# Designing a minibinder against a terminase

Target, a terminase or one domain of it: MGLSPGLRHNAQLAARESLSAGQALVASPESLHTYLREMKHDVEQLRQLPTIADRILRKRDVLLPKWQPVAARYVESGEVFNNLIFAYCVIWLFDAGDFDTALDWAEVAIAQSQPTPENIKSTFPAFVADTVLAWAQREAEHGHSVEPYFSRVFTHIRHDWRLHEEINAKWFKFAALLLLRDSKGRPMPSAVEDANILQAADELLAQAHAFHPLVGVKSLREKIAMRLRKLNPLPHGGADAGEDAARLLAQHATDPGQSAFQQSAQDAAP

Starting binder, 67 residues: MTAQEKFHDLFLAVLKAMRNGDREELEEVLRKQFPDLSDEQVEELADYLYEEFFKFFGPNPSNFKKK

A model of the two together, with the target as the first chain:
């Protein structure tokens, strides 16, 4: 007996109810048909919700429980093919605030060259970089830790993700701002006592400028230079203050500094 | 293996079969997964999958197979 229109419609309704309740589907052409159509329908339903908060709740409470198990089986298989369900789950995991799983899966998606869904105009590396940076900026404004996710993504940005120079510049600038944070989360070069931290931050800002000159680092680098001179005051001995500063800067080469930030990452919906 | 996991494996096998745009590969997988279907029913199901869903699950450019 074939796929009569009335029988397909009734089987589709029954399979949809079972899928929504988390029940196993019977393996059949009708169940396969219904399952393949549900993903498209679920994405379209998100666009009809009135607020970002409503969409986040739906992704977290309905869509991820429904679709994450099949995406997980895809990841576990080790096979590589375009998988739009997997691609959406990566995005939804970030939206739901599960950055641990989201980054684990994003690294897989990027290694596989997975395309982003059509409603996402950027590539996966760009999407992840922008999403995590926006999250880190909000956390830093409240004096919260941005780890471990900032460092995890920054490692990729420095080493193996191909990103537009404007994105790289924003990341290097923000890394410098994190090094310069005071106890309230404000970038305060004048409050930094460790010259190595100031030098590391200045190097990051120089790299940000090299990526994209319009990123805006001049004022911040001037404040760093003023603080460095105050920490290593030069004797009033002559007209060679510029030579003394150059000598001190040549003596102090640093790697990017370490931050004392230690706070659990919060679950946050972007 | 649960029944849900078995169904997910079926679903993923069909998605994989569409990866290269190779109609014969898809039909072979459908015959294997649904041995009770006639050749005509397999062709009808394959037509449906390509017409409705290939744009969502079609080939990765690195995996595209020419005819």
């Amino acid at each position: 007996m074939g796929l009569s229109p009335g029988l397909r419609h009734n089987a589709q309704l029954a399979a949809r109810e079972s899928l929504s309740a988390g029940q196993a589907l019977v393996a059949s052409p009708e169940s396969l048909h219904t399952y393949l159509r549900e993903m498209k329908h679920d994405v379209e339903q998100l666009r009809q919700l009135p607020t970002i908060a409503d969409r986040i709740l739906r992704k977290r409470d309905v869509l991820l429980p429904k679709w994450q198990p099949v995406a997980a089986r895809y990841v576990e298989s080790g096979e590589v093919f375009n998988n739009l369900i997997f691609a959406y789950c990566v995005i939804w995991l970030f939206d739901a605030g599960d950055f641990d799983t989201a980054l684990d899966w994003a690294e897989v998606a990027i290694a596989q060259s997975q395309p982003t869904p059509e409603n996402i105009k950027s590539t996966f590396p760009a999407f992840v970089a922008d999403t995590v940076l926006a999250w880190a900026q909000r956390e830093a404004e409240h004096g919260h830790s941005v780890e471990p996710y900032f460092s995890r993504v920054f490692t990729h940005i420095r080493h193996d993700w191909r990103l537009h120079e404007e994105i790289n510049a924003k990341w290097f600038k923000f890394a410098a701002l994190l090094l310069l944070r005071d106890s309230k989360g404000r970038p305060m070069p004048s409050a930094v006592e460790d010259a190595n931290i100031l030098q590391a931050a200045d190097e990051l800002l120089a790299q940000a400028h090299a990526f994209h000159p319009l990123v805006g680092v001049k004022s911040l680098r001037e404040k760093i230079a003023m603080r460095l001179r105050k920490l290593n005051p030069l004797p009033h001995g002559g007209a060679d203050a510029g030579e003394d500063a150059a000598r001190l800067l040549a003596q102090h080469a640093t790697d990017p500094g370490q931050s004392a930030f230690q706070q659990s990452a919060q679950d946050a919906a972007p | 293996m649960t029944a849900q996991e078995k169904f997910h494996d079926l679903f993923l096998a069909v998605l994989k079969a569409m990866r290269n745009g190779d109609r014969e590969e898809l039909e072979e997988v459908l015959r294997k997964q649904f041995p009770d279907l006639s050749d005509e029913q397999v062709e009808e199901l394959a037509d449906y999958l390509y017409e409705e869903f290939f744009k969502f699950f079609g080939p990765n450019p690195s995996n595209f197979k020419k005819k």

The site combined hydrophobic target residues, including Leu32, Tyr35, Leu36, Val70, Phe81 and Leu84, with charged ones such as Arg37, Lys40, Arg73 and Glu79. The binder met it mainly through its first and third helices. All structures and binding effects here are model predictions, and experiments might show otherwise. Each trial made two replacements in the incumbent, the best design so far.

## Trial 1

E52D and K55D were predicted to improve binding, and both were kept. The binder's Asp52 retained the salt bridge to the target's Arg37 and added a hydrogen bond to His33. Asp55 paired with the target's Lys40, which Lys55 had not engaged. Better charge matching probably contributed.

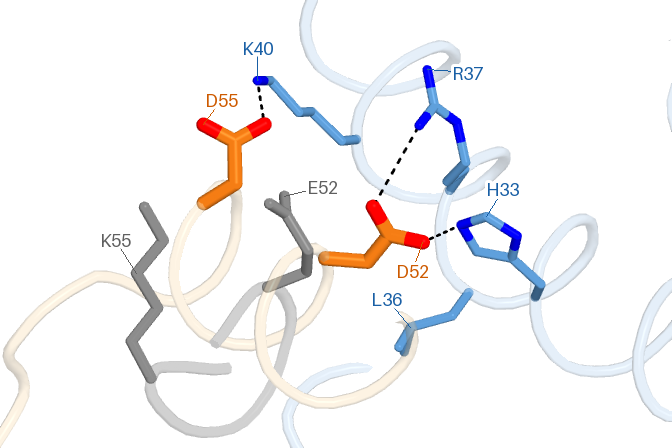
E52D and K55D beside His33, Leu36, Arg37 and Lys40, with old side chains gray, new ones orange and target residues blue. Each close-up shows one of several predicted models, with close polar atoms joined by dashes; some don't hold up in repeat predictions, and the text doesn't count them.

## Trial 2

With L37M and G58D, computed binding went up, giving a new incumbent. The contacts offered little explanation: binder loop residue 37 only grazed the target's Pro29 before and after, and residue 58 never engaged the target steadily.

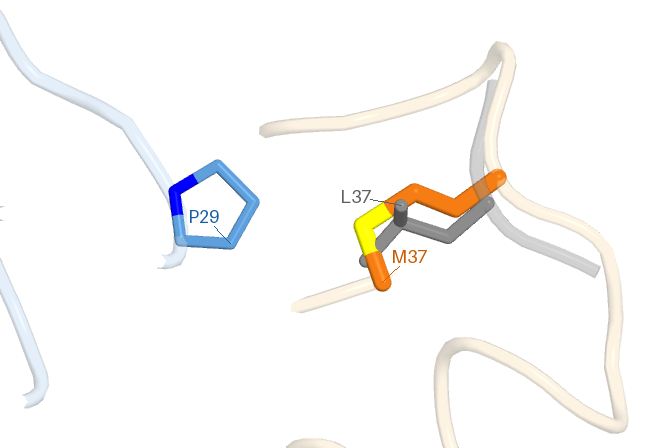
L37M near the target's Pro29.

## Trial 3

Q4E and P59A were expected to hurt, and were discarded. The binder's Gln4 had brushed the target's Ala24 and Pro69, and Pro59 had brushed Glu118. Neither successor made steady contact, though such faint losses hardly explained the result.

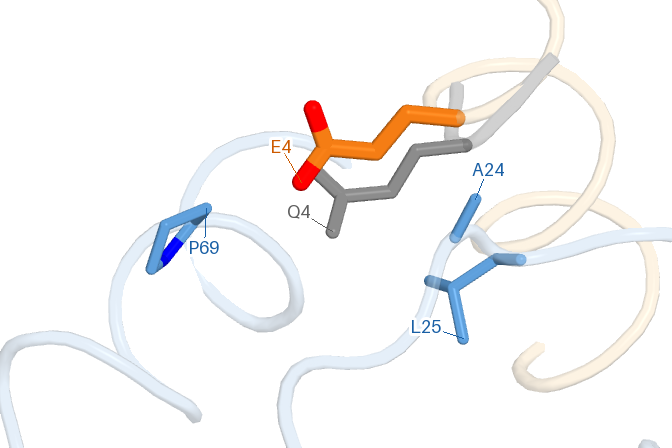
Q4E with the target's Ala24, Leu25 and Pro69.

## Trial 4

L30S and L45Q were predicted to impair binding severely. The binder's Leu45 had rested against the target's Pro29, and Leu30 had just reached Leu32. Both contacts vanished and the binder shifted, perhaps because the leucines had also supported its fold.

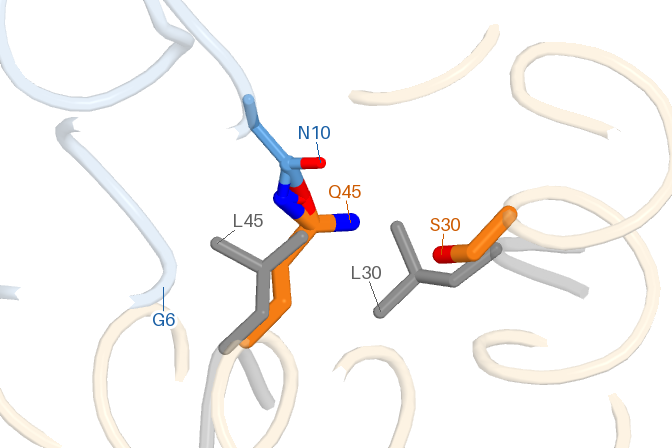
L45Q and L30S with the target's Gly6 and Asn10, the old binder overlaid on the new pose.

## Trial 5

Computed binding fell sharply with K16Y and D52K. The binder's Tyr16 still lay against the target's Phe81 but lacked lysine's salt bridge to Glu79. Lys52 lost the bonds to the target's His33 and Arg37, plausibly because a positive side chain suited that basic patch poorly.

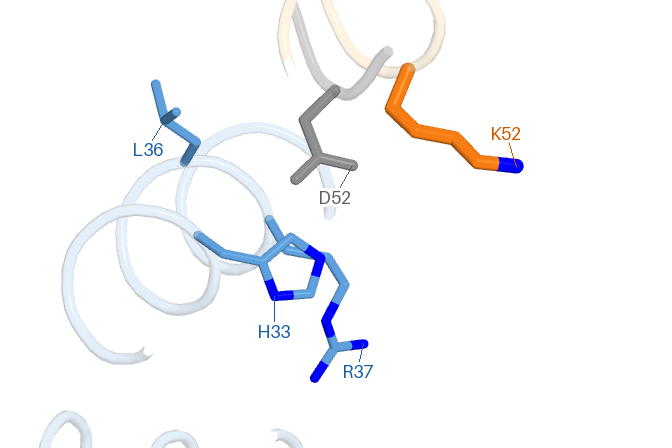
D52K beside the target's His33, Leu36 and Arg37.

## Trial 6

L15Y and K16R were expected to reduce affinity greatly. In the incumbent's first helix, both residues had contacted the target's Phe81, and Lys16 had paired with Glu79. The variant could not be placed reliably, so crowding by the larger side chains remained a conjecture.

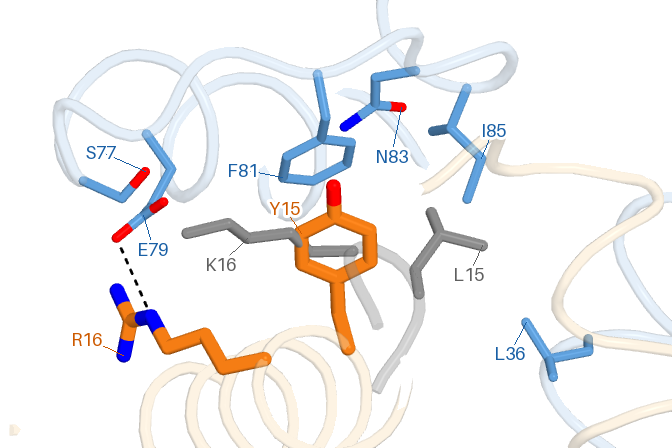
L15Y and K16R with target residues including Glu79, Phe81 and Ile85.

## Trial 7

F7M and D52E were expected to enhance affinity, and both were carried forward. The binder's Met7 kept phenylalanine's contacts with the target's Ala27, Ser31, Leu32 and Tyr35, losing Leu25. Nearby, the binder's Phe11 traded Leu32 and Ile85 for Met39 and Trp67, so flexible methionine may have let the helix settle differently. Glu52, the original residue, held the hydrogen bond to the target's His33 without the Arg37 salt bridge.

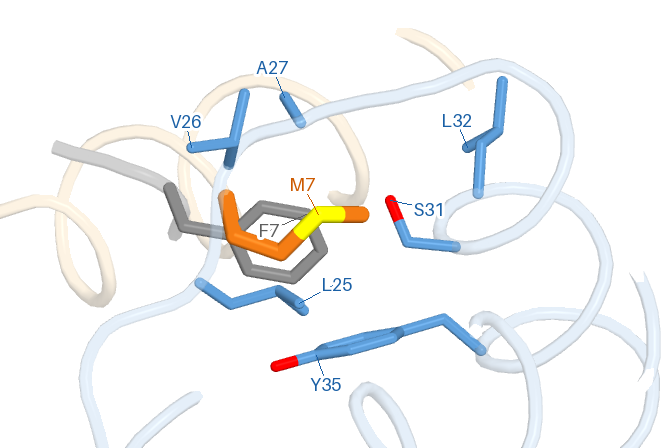
F7M among target residues including Leu25, Ala27, Leu32 and Tyr35.

## Trial 8

Q4R and V42I lowered computed binding. The binder's Arg4 lay against the target's Gly22 as glutamine had, and residue 42, in the third helix, stayed out of steady contact. The contacts left the decline unexplained.

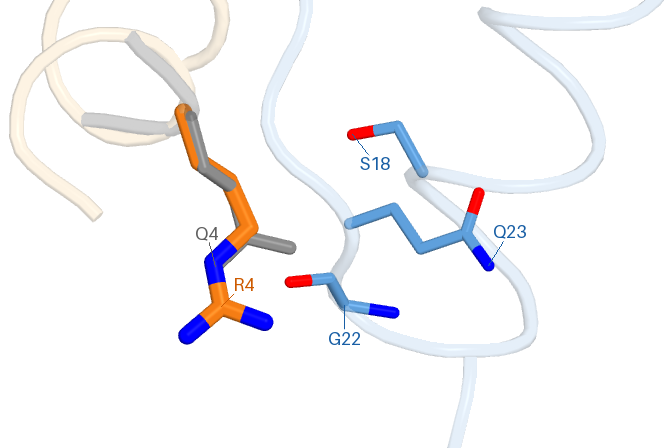
Q4R near the target's Ser18, Gly22 and Gln23.

## Trial 9

L26A and F56A were expected to hurt badly, and no dependable binding arrangement emerged. The binder's Phe56 had covered the target's Met39, Lys40, Val43 and Leu84, a span too wide for alanine. Leu26 had made no steady target contact but may have stabilized the binder from within its second helix.

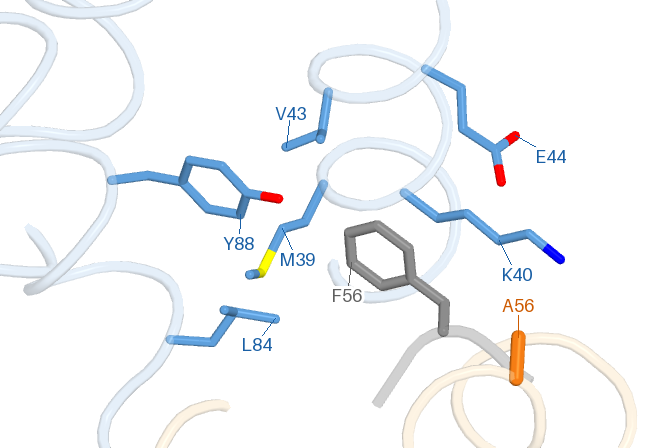
F56A overlaid on the earlier design's pose, with target residues including Met39, Lys40, Val43 and Leu84.

## Trial 10

For L15Q and E52Y, the prediction was greatly impaired binding. The binder's Gln15 exchanged leucine's packing against the target's Phe81 and Ile85 for hydrogen bonds to Asn83 and the backbone of Leu84 and Ile85. Tyr52 lost the bond to the target's His33. The new hydrogen bonds apparently could not offset these losses, perhaps because burying a polar group also means stripping away its water.

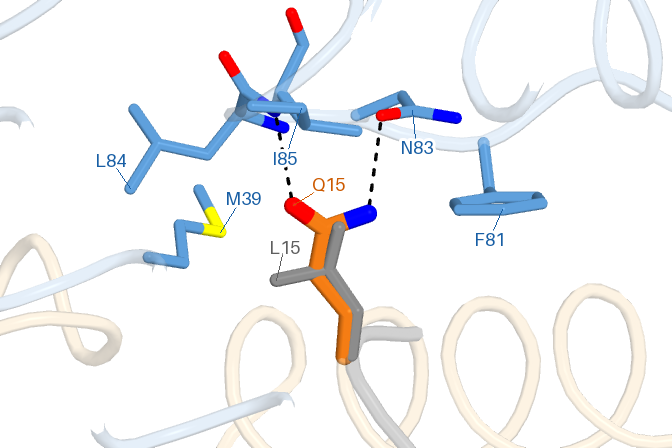
L15Q with target residues including Phe81, Asn83, Leu84 and Ile85.

## Trial 11

M7F and F53M sent computed binding far down. The binder's Phe7 regained the target's Leu25. Phe53 had spanned the target's His33, Leu36, Arg37 and Lys40, whereas Met53 reached only Leu36. Losing that broad ring was a likely cost, although the reversion at position 7 may have contributed.

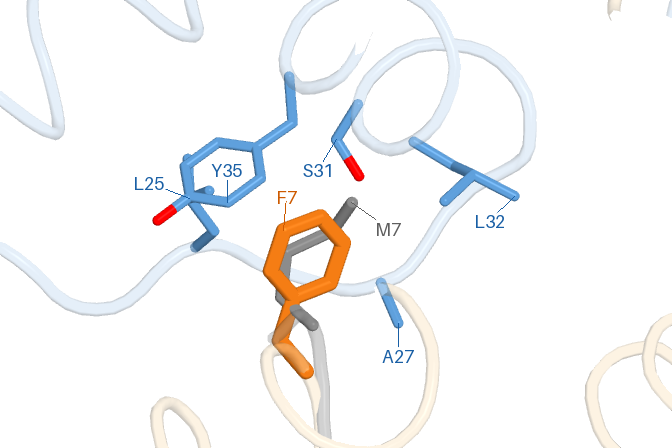
M7F among target residues including Leu25, Ala27, Leu32 and Tyr35.

## Trial 12

F11Y and F57T were predicted to impair binding drastically, leaving the binder's placement uncertain. Its Phe11 had nestled among the target's Tyr35, Leu36, Met39, Trp67 and Val70, while Phe57 had met Leu36 and Met39. Either an added hydroxyl or a lost ring could have suited this hydrophobic surface poorly.

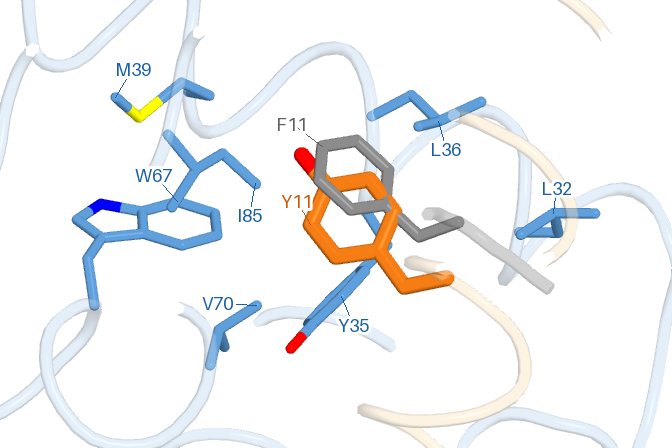
F11Y with target residues including Tyr35, Leu36, Met39, Trp67 and Val70.

## Trial 13

R19A and F56A were expected to reduce affinity. The binder's Ala19 lost arginine's hydrogen bond to the target's Asn82 and salt bridge to Glu118, while Ala56 only skimmed Lys40 and Leu84. The decline was milder than in Trial 9, suggesting that F56A alone had not caused that collapse.

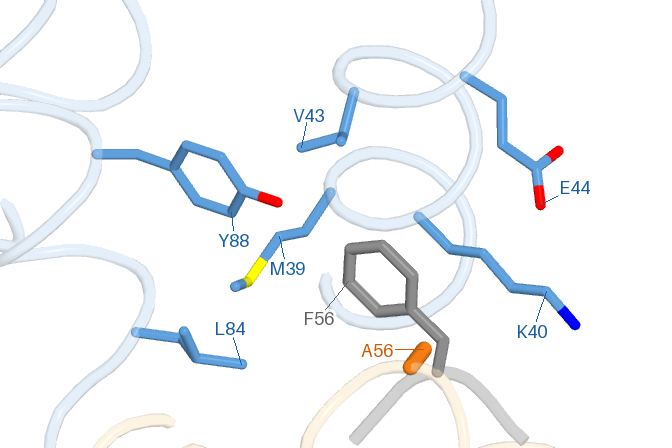
F56A facing target residues including Met39, Lys40, Val43 and Leu84.

## Trial 14

Computed binding dropped steeply with F53M and D55E. The binder's Asp55 had by then lost steady contact, and the longer Glu55 restored a salt bridge to the target's Lys40. Met53, however, reached only Leu36 and Arg37. This second large loss involving F53M strengthened the case for phenylalanine.

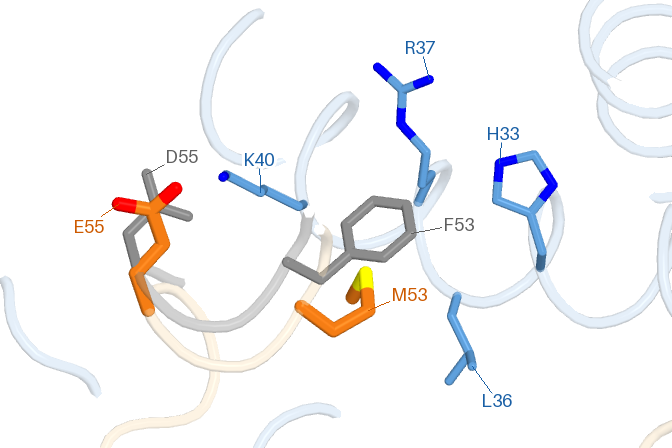
F53M and D55E beside the target's His33, Leu36, Arg37 and Lys40.

## Trial 15

E5R and D9I left predicted binding essentially unchanged, and the incumbent stayed. Both original residues, in the binder's first helix, had formed salt bridges with the target's Arg73. Arg5 put a like charge beside it, and Ile9 made no steady contact. Those bridges seemingly added little, perhaps because water competed for the charges.

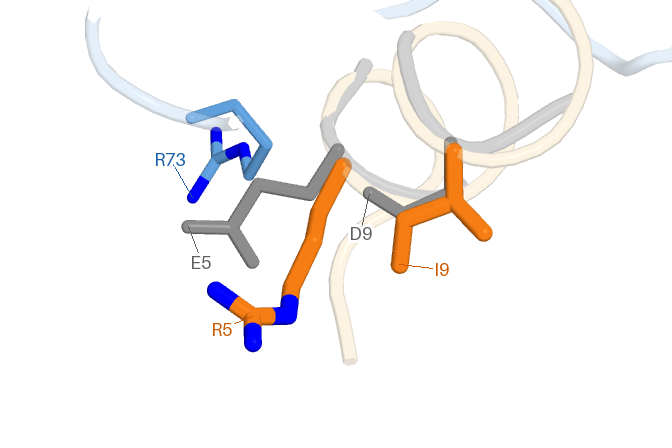
E5R and D9I near the target's Arg73.

## Trial 16

R19L and F53Y were expected to hurt. The binder's Tyr53 kept phenylalanine's contacts and added a hydrogen bond to the target's His33. Leu19 merely grazed the target's Asn82, giving up arginine's hydrogen bond and its Glu118 salt bridge. As in Trial 13, those losses were a plausible cause.

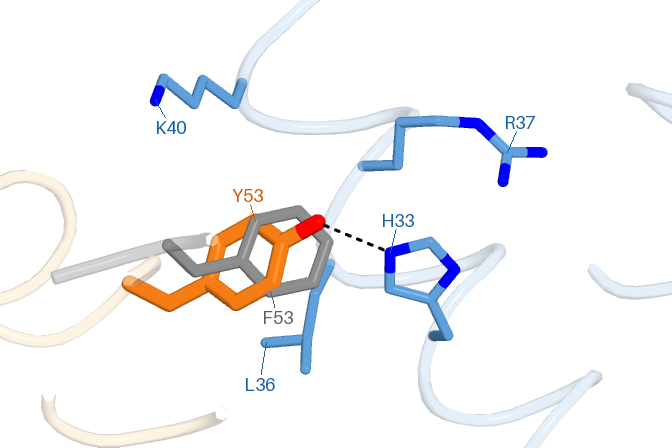
F53Y with the target's His33, Leu36, Arg37 and Lys40.

## The final design

The best design came from Trial 7: MTAQEKMHDLFLAVLKAMRNGDREELEEVLRKQFPDMSDEQVEELADYLYEEFFDFFDPNPSNFKKK

It differed from the start by F7M, L37M, K55D and G58D. Its predicted binding was far better, and its interface was modelled with confidence.

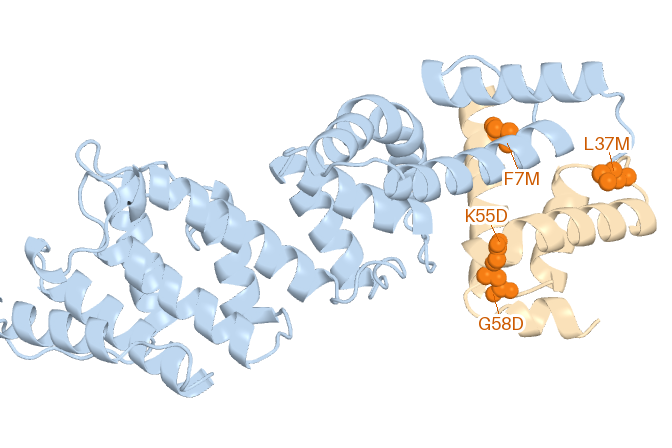
The final complex, with the target pale blue, the binder pale orange and side chains that differ from the start as orange spheres.

Because replacements came in pairs, individual preferences remain inferences. The predictions favored a hydrophobic center: binder Phe11 and Phe57 around the target's Leu36 and Met39, Phe53 across His33 to Lys40, and Phe56 by Val43 and Leu84. Met7 suited the target's Leu32 and Tyr35, Leu15 suited Phe81 and Ile85, and Leu45 suited Pro29.

Among polar contacts, they favored binder Lys16 facing the target's Glu79, Arg19 reaching Asn82 and Glu118, and an acidic residue at position 52 beside His33. The salt bridges to the target's Arg73 appeared dispensable. The predictions argued against shrinking the interface phenylalanines, trading hydrophobic packing for polar groups, putting lysine or tyrosine at binder position 52, and removing the leucines at positions 26 and 30, which may support the fold.